# Mutational analysis of a minibinder against a bacterial lactonohydrolase

The target is a bacterial lactonohydrolase.

Target sequence: MPTSPPTVSATPMTWSSRRTGRPTSASSASTSWAGPITSSPMSSRQHRRHLGVVASGLSFPNGMVITPDGKTLIVNELFGNKITAFDIGADGKLANKRDFANFGEIGDEPDVAKRIEAATIVPDGLALDAEGAVWIANTVNQNATRIAEGGQILDTVDTAPEGIFAVALGGDDGKTLFLCAAPDWDEGARSKAREGRMLATTVAVPHAGRP

Starting minibinder sequence: MYRKKIVLRDPARGITIEVFPFSEGYLRIIITWPDGSVDEFDVSSAGELVWELQDRGISPARVVAAIKAGLKQ

Backbone model:
């Protein structure tokens, strides 16, 4: 159970920002508490919700879904080469962090370009279906990919040459997969303006939570 | 020295990103905005890259995918 990633706050704050538009000290770990919750009695705008950390050690979480029973959160990790699941407790806290799907260890490669080359999946948007599989916007491979818990690839929808960044299941029977497509960043000398498109196709398993 | 300059263009937003992967293992990123202004920064981890892109309203997943494609020469 390799679960002890160091939570080290970096000390030198000037490394990554050459231009001044980027204050580097804003997010010192202590500020999750900073809100003035109990200042003067009912000072007019203090009806704020509390923000707290419920999980850490994720490699840039982004797209997520919650199972229809409300008990499982499934999250893409942009640079983790994986999709992670948590149990959601009755108090809203997360427990039992585990792989939903893992596509290979990226390792400790210190060279950023090589780290990027090693990623086999860079997941973006996510949608859950009635069999507990997830569709992801598989950005590096220009497709939507249907993935079972455990990592088996069950289906793909090729969208090349367009990149996609979001997916959803819907329609009257829950079997329409919608995909947000946009022109990928153009690696070339010539660029043309292109608009975004909504793509759709029929899939075999409907969305999760269909009544 | 960098190995290969990668040039990414988003014509819809008028943004150009130049990526310089240096042999020391970091990337130099130069972003040219539609008004001609320029941001330049170095990143020494994928996390720094994601943070810098997100802070500027640029999709990290799509840019990372484009960089990966550009590195496959």
């Amino acid at each position: 159970m390799p679960t002890s990633p160091p939570t080290v706050s970096a000390t030198p704050m000037t490394w990554s920002s050459r231009r001044t538009g980027r204050p580097t000290s804003a997010s010192s770990a202590s500020t999750s508490w900073a809100g003035p919750i109990t200042s003067s009695p009912m000072s007019s705008r203090q009806h704020r919700r509390h923000l707290g950390v419920v999980a850490s050690g994720l490699s840039f979480p982004n797209g997520m879904v919650i199972t229809p029973d409300g008990k499982t959160l499934i999250v893409n990790e942009l640079f983790g080469n994986k999709i992670t699941a948590f149990d959601i407790g009755a108090d809203g806290k997360l427990a039992n962090k585990r792989d939903f799907a893992n596509f290979g260890e990226i390792g400790d490669e210190p060279d950023v370009a090589k780290r990027i080359e090693a990623a086999t999946i860079v997941p973006d948007g996510l949608a859950l279906d009635a069999e507990g599989a997830v569709w992801i916007a598989n950005t590096v491979n220009q497709n939507a990919t249907r993935i079972a818990e455990g990592g088996q690839i069950l289906d793909t929808v090729d969208t090349a040459p367009e990149g996609i960044f979001a997916v959803a299941l819907g329609g009257d029977d829950g079997k329409t997969l919608f995909l947000c497509a946009a022109p990928d960043w153009d690696e070339g000398a010539r660029s043309k303006a292109r608009e975004g498109r909504m793509l759709a196709t029929t899939v075999a398993v409907p969305h999760a939570g269909r009544p | 020295m960098y190995r290969k300059k990668i040039v990414l263009r988003d014509p819809a937003r008028g943004i150009t990103i130049e990526v310089f992967p240096f042999s020391e293992g970091y990337l130099r990123i130069i972003i040219t905005w539609p008004d001609g202004s320029v941001d330049e920064f170095d990143v020494s981890s994928a996390g720094e890259l994601v943070w810098e892109l997100q802070d500027r309203g640029i999709s990290p997943a799509r840019v990372v995918a484009a960089i990966k494609a550009g590195l496959k020469q």

All structures and effects on binding described here are computed predictions, not measurements.

## 1. R62Y

The predicted effect of R62Y on binding is strongly negative. In helix 2 of the binder, R62 rests against target F165 and hydrogen-bonds to the backbone of target P183. The mutant cannot be placed reliably on the target, perhaps because a rigid tyrosine cannot reproduce the reach and hydrogen bonding of arginine. The starting sequence remains the working design.

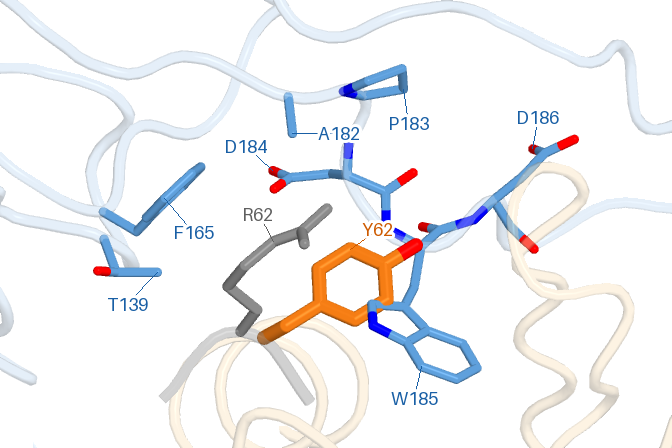
R62Y overlaid on the earlier pose near target F165, P183 and D184, with the old side chain gray, the new one orange and target residues blue. These views use one predicted model apiece and draw its polar contacts as dashes; only those that persist from model to model count as bonds in the text.

## 2. K68Q

The predicted affinity of the K68Q mutant stays about level with the working design. Binder K68, in helix 2, hydrogen-bonds to the backbone of target E117 and A119 and contacts target V140. In a shifted pose, glutamine bonds to the backbone of target I116 and A119, while binder R3 gains a salt bridge to target E117. One hydrogen-bond donor apparently substitutes for another, and K68 is retained.

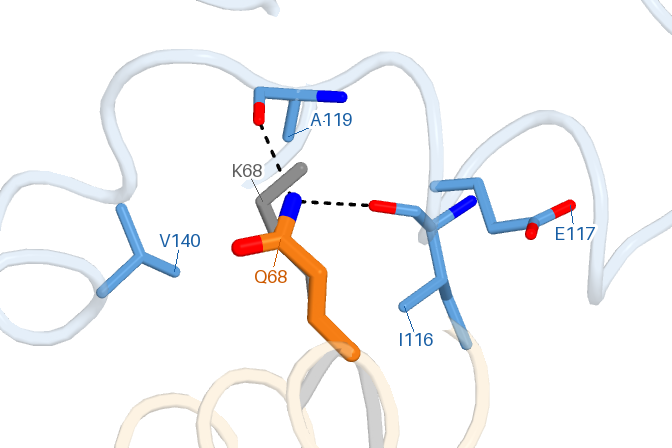
K68Q with target I116, E117, A119 and V140.

## 3. G47T

For the G47T mutant, the computed result is near parity with the working design. Binder G47, in helix 1, only grazes target F60, whereas threonine lies against it. This added contact seems too modest to matter, and the mutation is not kept.

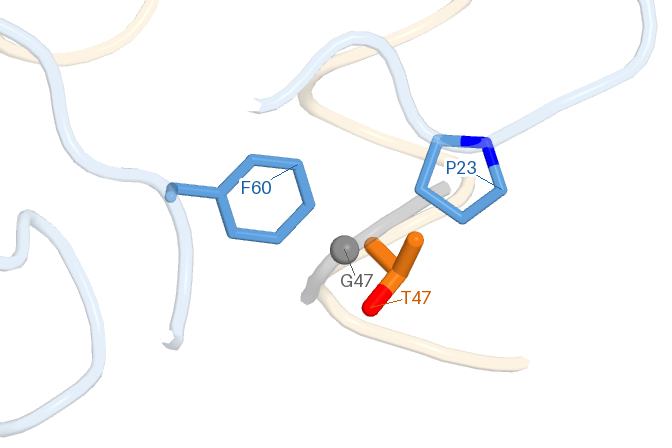
G47T with target P23 and F60.

## 4. P11D+L49A

With P11D+L49A, predicted binding deteriorates sharply. Binder P11 lies in a loop against target S191 and A193, while binder L49, in helix 1, scarcely reaches target I116. No dependable pose emerges for the mutant. Losing proline may loosen the loop, and shortening leucine may weaken the binder's own packing, but the two effects cannot be separated. Both mutations are discarded.

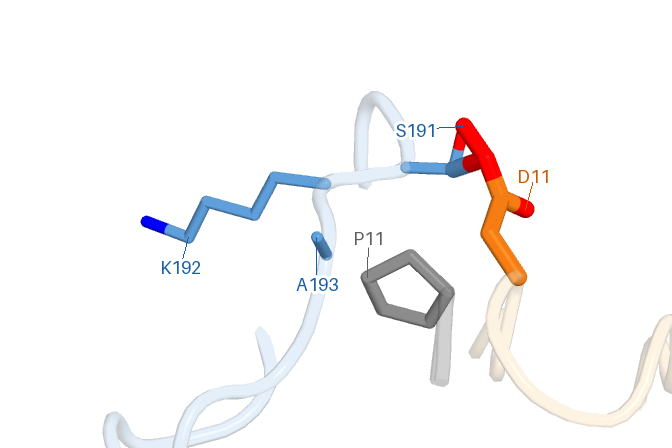
P11D with target S191, K192 and A193.

## 5. D39A+I67N

Placed in the working design, D39A+I67N shifts modelled binding very unfavorably. Binder D39, in strand 4, has no persistent target contact, but I67 in helix 2 sits against target I116. The mutant's binding mode is uncertain. A polar amide at a hydrophobic contact is a plausible cause, although D39A may also contribute. Neither mutation is kept.

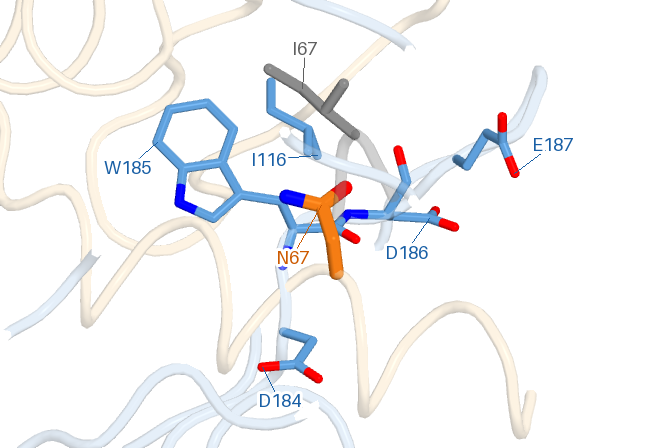
I67N overlaid on the earlier pose, with target I116 and W185.

## 6. R9F

The computed effect of R9F is essentially neutral. In strand 1, binder R9 makes a backbone-to-backbone hydrogen bond with target D186, bonds to the backbone of target G188 and touches target S191. Phenylalanine instead leans on target R190, and binder V64 loses contact with target I116. The new packing may offset these losses, and R9 stays.

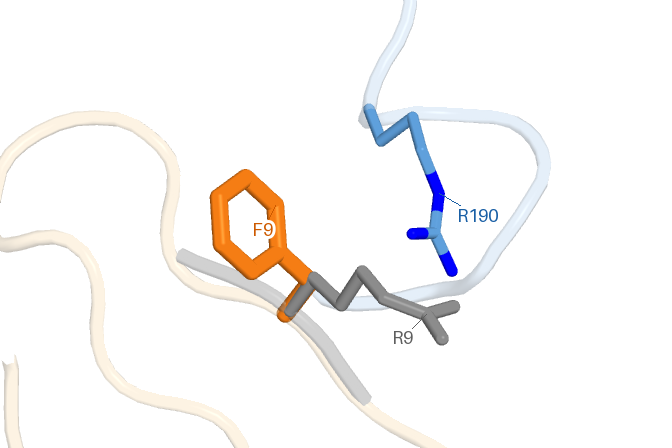
R9F beside target R190, with the old binder overlaid on the new pose.

## 7. D55E

The D55E mutant's affinity is expected to stay close to that of the working design. Neither acidic side chain engages the target steadily from this helix 1 position, so an extra methylene presumably has little to act on. The mutation is not adopted.

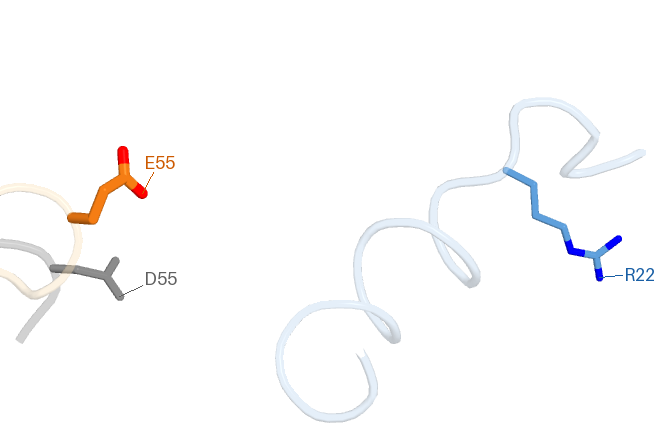
D55E with target R22.

## 8. I17M+G47E

For I17M+G47E, the predicted result is a gain in binding over the working design. In strand 2, methionine preserves the contact that isoleucine makes with target W185. In helix 1, glutamate lies against target F60, which glycine hardly reaches. Flexible methionine may fit the indole better, or the longer side chain at 47 may add useful contact, but neither mutation is tested alone. Both enter the working design.

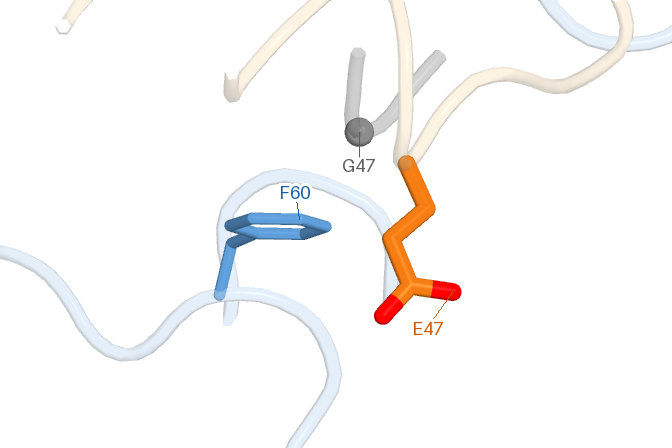
G47E with target F60.

## 9. W51V

With W51V, modelled binding holds steady. Binder W51, in helix 1, only brushes target F60, and valine makes no lasting target contact, while binder I58 gains one with target W185. The large ring apparently contributes little at this stage. The working design keeps W51.

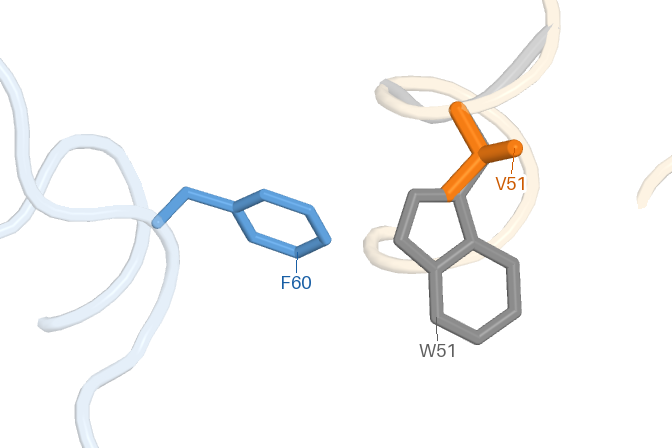
W51V near target F60, with the old binder overlaid on the new pose.

## 10. L27M+S44D

Introducing L27M+S44D leaves predicted binding about where it was. In strand 3, binder L27 contacts target V112, and methionine extends this to target A113 and I116. Binder loop residue 44 skims target P110 and V112 as either serine or aspartate. The wider hydrophobic contact brings no evident benefit, and the pair is set aside.

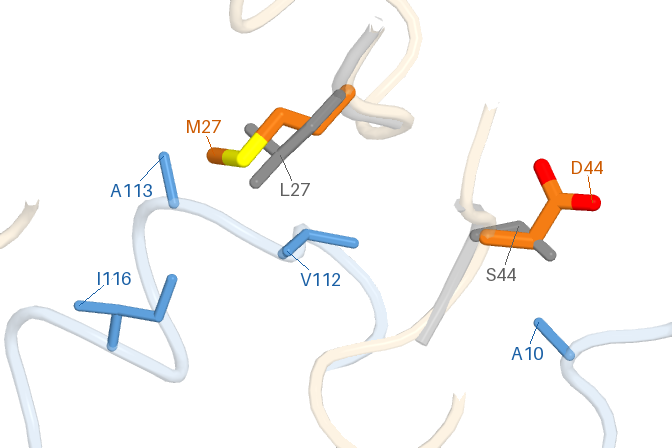
L27M+S44D near target V112, A113 and I116, with the old binder overlaid on the new pose.

## 11. V64Y

The predicted effect of V64Y is roughly neutral. From helix 2, both side chains meet the hydrophobic patch of target F79, I116 and V122. With tyrosine, binder P60, A61 and L71 gain contacts with target F79, L78 and I116, respectively, while binder A46 and A61 lose those with target F79 and D124. The patch seems to accommodate the ring by trading contacts, and V64 is retained.

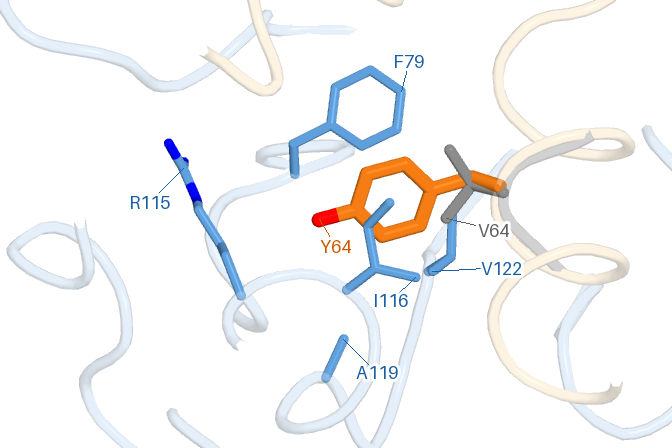
V64Y near target F79, I116 and V122, with the old binder overlaid on the new pose.

## 12. A69R

The computed affinity of the A69R mutant rises above that of the working design. Alanine at this helix 2 position has no stable target contact. Arginine forms a salt bridge with target D184 and a hydrogen bond to the backbone of target W185, and binder A61 gains contact with target L78. The long cationic side chain probably helps by reaching polar partners that alanine cannot. A69R is carried forward.

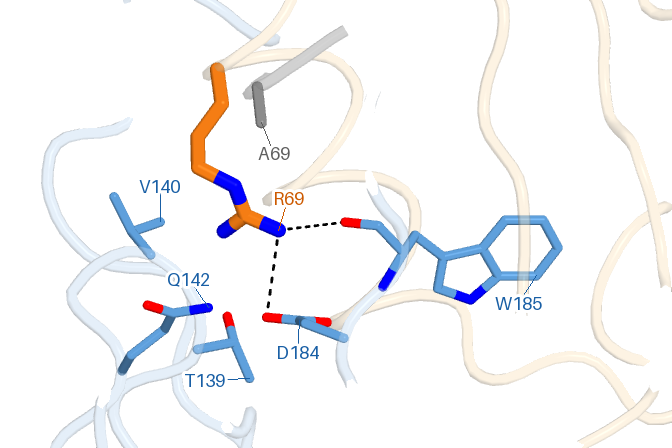
A69R with target V140, D184 and W185.

## 13. R9Y+P60W

For R9Y+P60W, the modelled result is a loss of binding relative to the working design. Binder Y9 keeps the backbone pairing with target D186 and adds contact with target R190. In helix 2, P60 only grazes target L78, whereas tryptophan presses against target L78, V122 and D124.

The pose moves: binder A61 parts from target L78 and D124, and binder R62 loses its salt bridge to target D184, although binder R69 gains packing there. Since R9F is tolerated, crowding by tryptophan is the likelier cause, though it is not isolated. Both mutations are dropped.

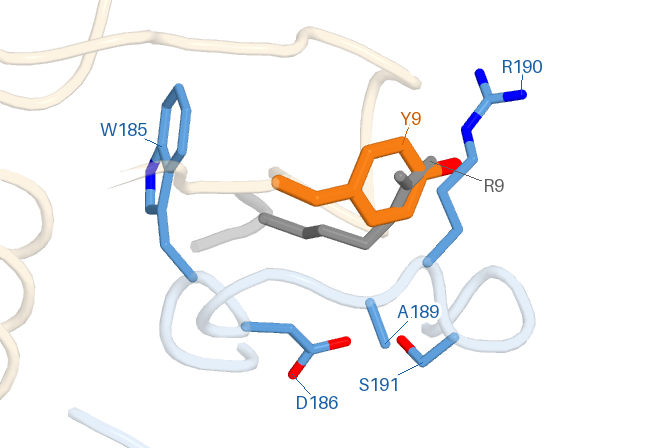
R9Y with target W185, D186 and R190.

## 14. V50G

With V50G, predicted binding improves over the working design. Binder V50, in helix 1, sits against target F60 and F79, which glycine scarcely touches. Binder E47 exchanges its contact with target F60 for a hydrogen bond to target S59, binder P60 meets target F60, and the backbone of binder A61 bonds to target T139. Although glycine usually destabilizes helices, removing this side chain may let the surrounding surface settle against the target. V50G joins the working design.

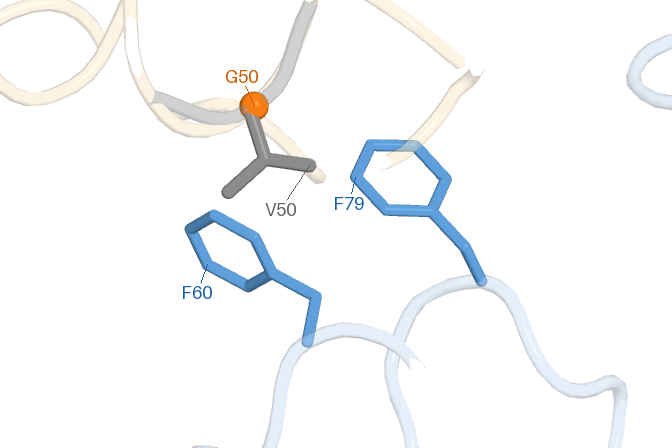
V50G near target F60 and F79, with the old binder overlaid on the new pose.

## 15. V7I

Placed in the working design, V7I leaves computed binding essentially unchanged. Either side chain at this strand 1 position makes only glancing contact with target D186 and E187, acidic residues that presumably offer little to an extra nonpolar carbon. V7 is retained.

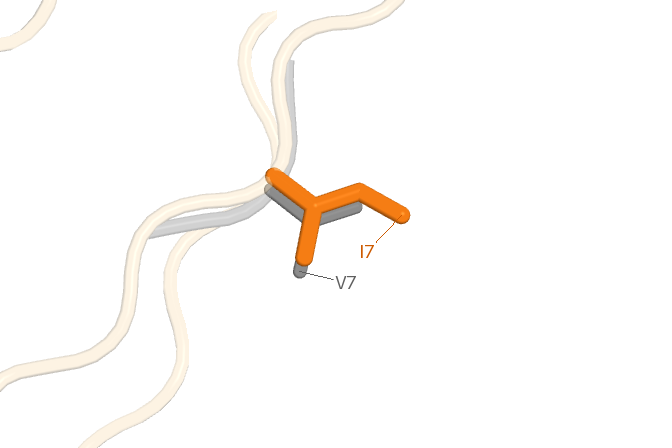
V7I, with no target residue close enough to be drawn.

## 16. L27M+S44D

The predicted effect of L27M+S44D, now alongside A69R and V50G, is again neutral. Binder L27 already contacts target V112 and A113, and methionine does the same. Binder residue 44 stays at the fringe of target P110 and V112, while binder I58 gains contact with target W185. With the local contacts unchanged, parity is unsurprising, and the pair is not adopted.

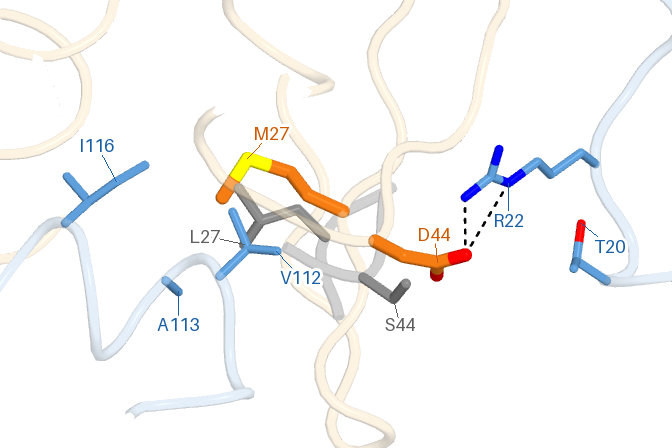
L27M+S44D with target V112, A113 and I116.

## 17. D10Y+I67T

The D10Y+I67T mutant's affinity is expected to stay about level with the working design. In strand 1, binder D10 lies against target W185, and tyrosine also reaches target D184. Threonine at binder position 67 preserves the contact with target I116, possibly because it is β-branched like isoleucine and unlike asparagine. The pose shifts, and binder A61 loses its hydrogen bond to target T139. Gains and losses may cancel, and neither mutation is kept.

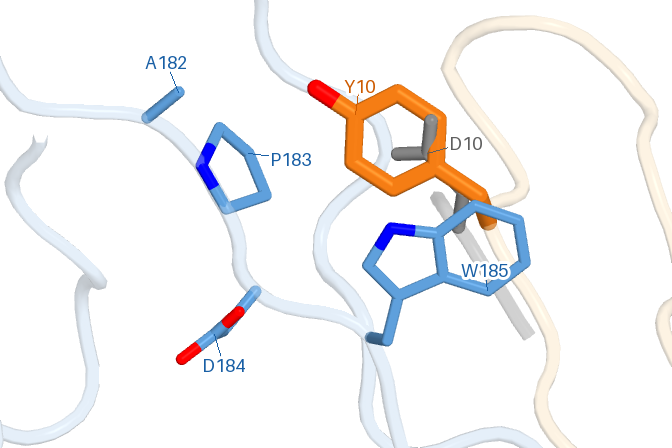
D10Y with target P183, D184 and W185.

## 18. G50A

For G50A, the predicted result is a loss of binding relative to the working design. Alanine restores close contact with target F60 and F79, and binder R69 gains packing against target D184. However, binder A46 separates from target R115, and binder A61 loses both its contact with target L78 and its hydrogen bond to target T139. Together with the result for valine, this suggests that even a methyl group here hinders the fit nearby. G50 is retained.

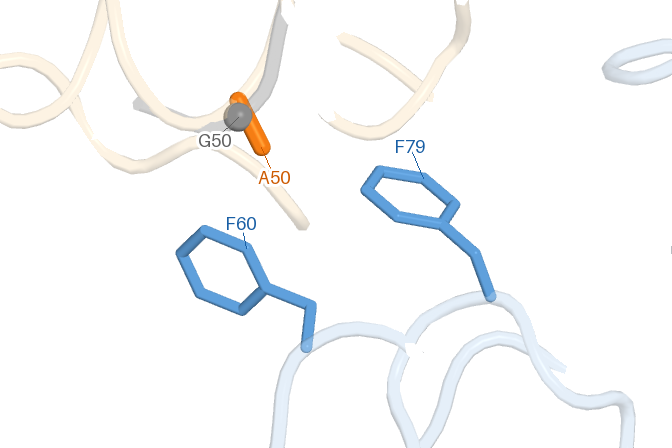
G50A with target F60 and F79.

## Final design and interface preferences

The best design overall is mutant 14, which carries I17M+G47E+V50G+A69R. It is predicted to bind far better than the starting design, and its interface is modelled with confidence.

Final sequence: MYRKKIVLRDPARGITMEVFPFSEGYLRIIITWPDGSVDEFDVSSAEELGWELQDRGISPARVVAAIKRGLKQ

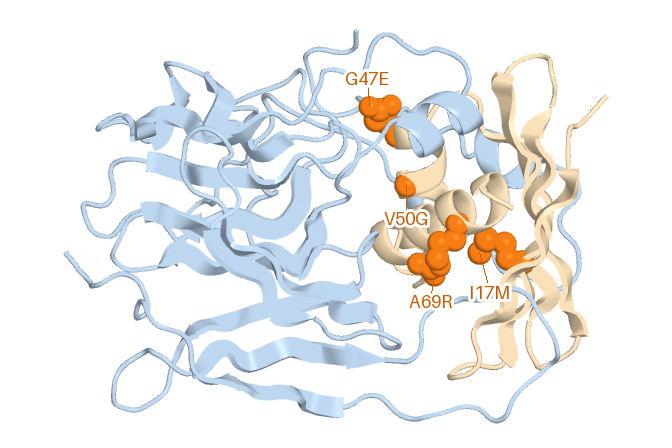
The final complex, with the target pale blue, the binder pale orange and side chains that differ from the start as orange spheres.

The predictions favor a binder that covers two hydrophobic features with mostly nonpolar side chains. Binder L8, I15, M17, V63 and A66 gather around target W185. Binder L27, V64, I67 and L71 line the target helix spanning V112 to E117, with binder V64 also reaching target F79 and V122. Backbone hydrogen bonds from binder R9 to target D186 and from binder G25 to target V112 accompany this packing.

Along helix 2, the predictions favor long hydrogen-bond donors: arginine at 62 and 69 for target D184 and the neighboring backbone, and lysine or glutamine at 68 for the backbone around target A119. In helix 1, they favor glycine at 50, opposite target F60 and F79. Binder E47 ends up bonded to target S59 and R115, although its benefit is seen only together with M17.

The changes to avoid on this evidence are tyrosine at 62, alanine or valine at 50, and the pairs P11D+L49A, D39A+I67N and R9Y+P60W. The single substitutions at binder positions 7, 9, 51, 55 and 64 make little predicted difference. More contact at one residue does not reliably improve predicted binding, so each side chain is best judged together with its effect on its neighbors.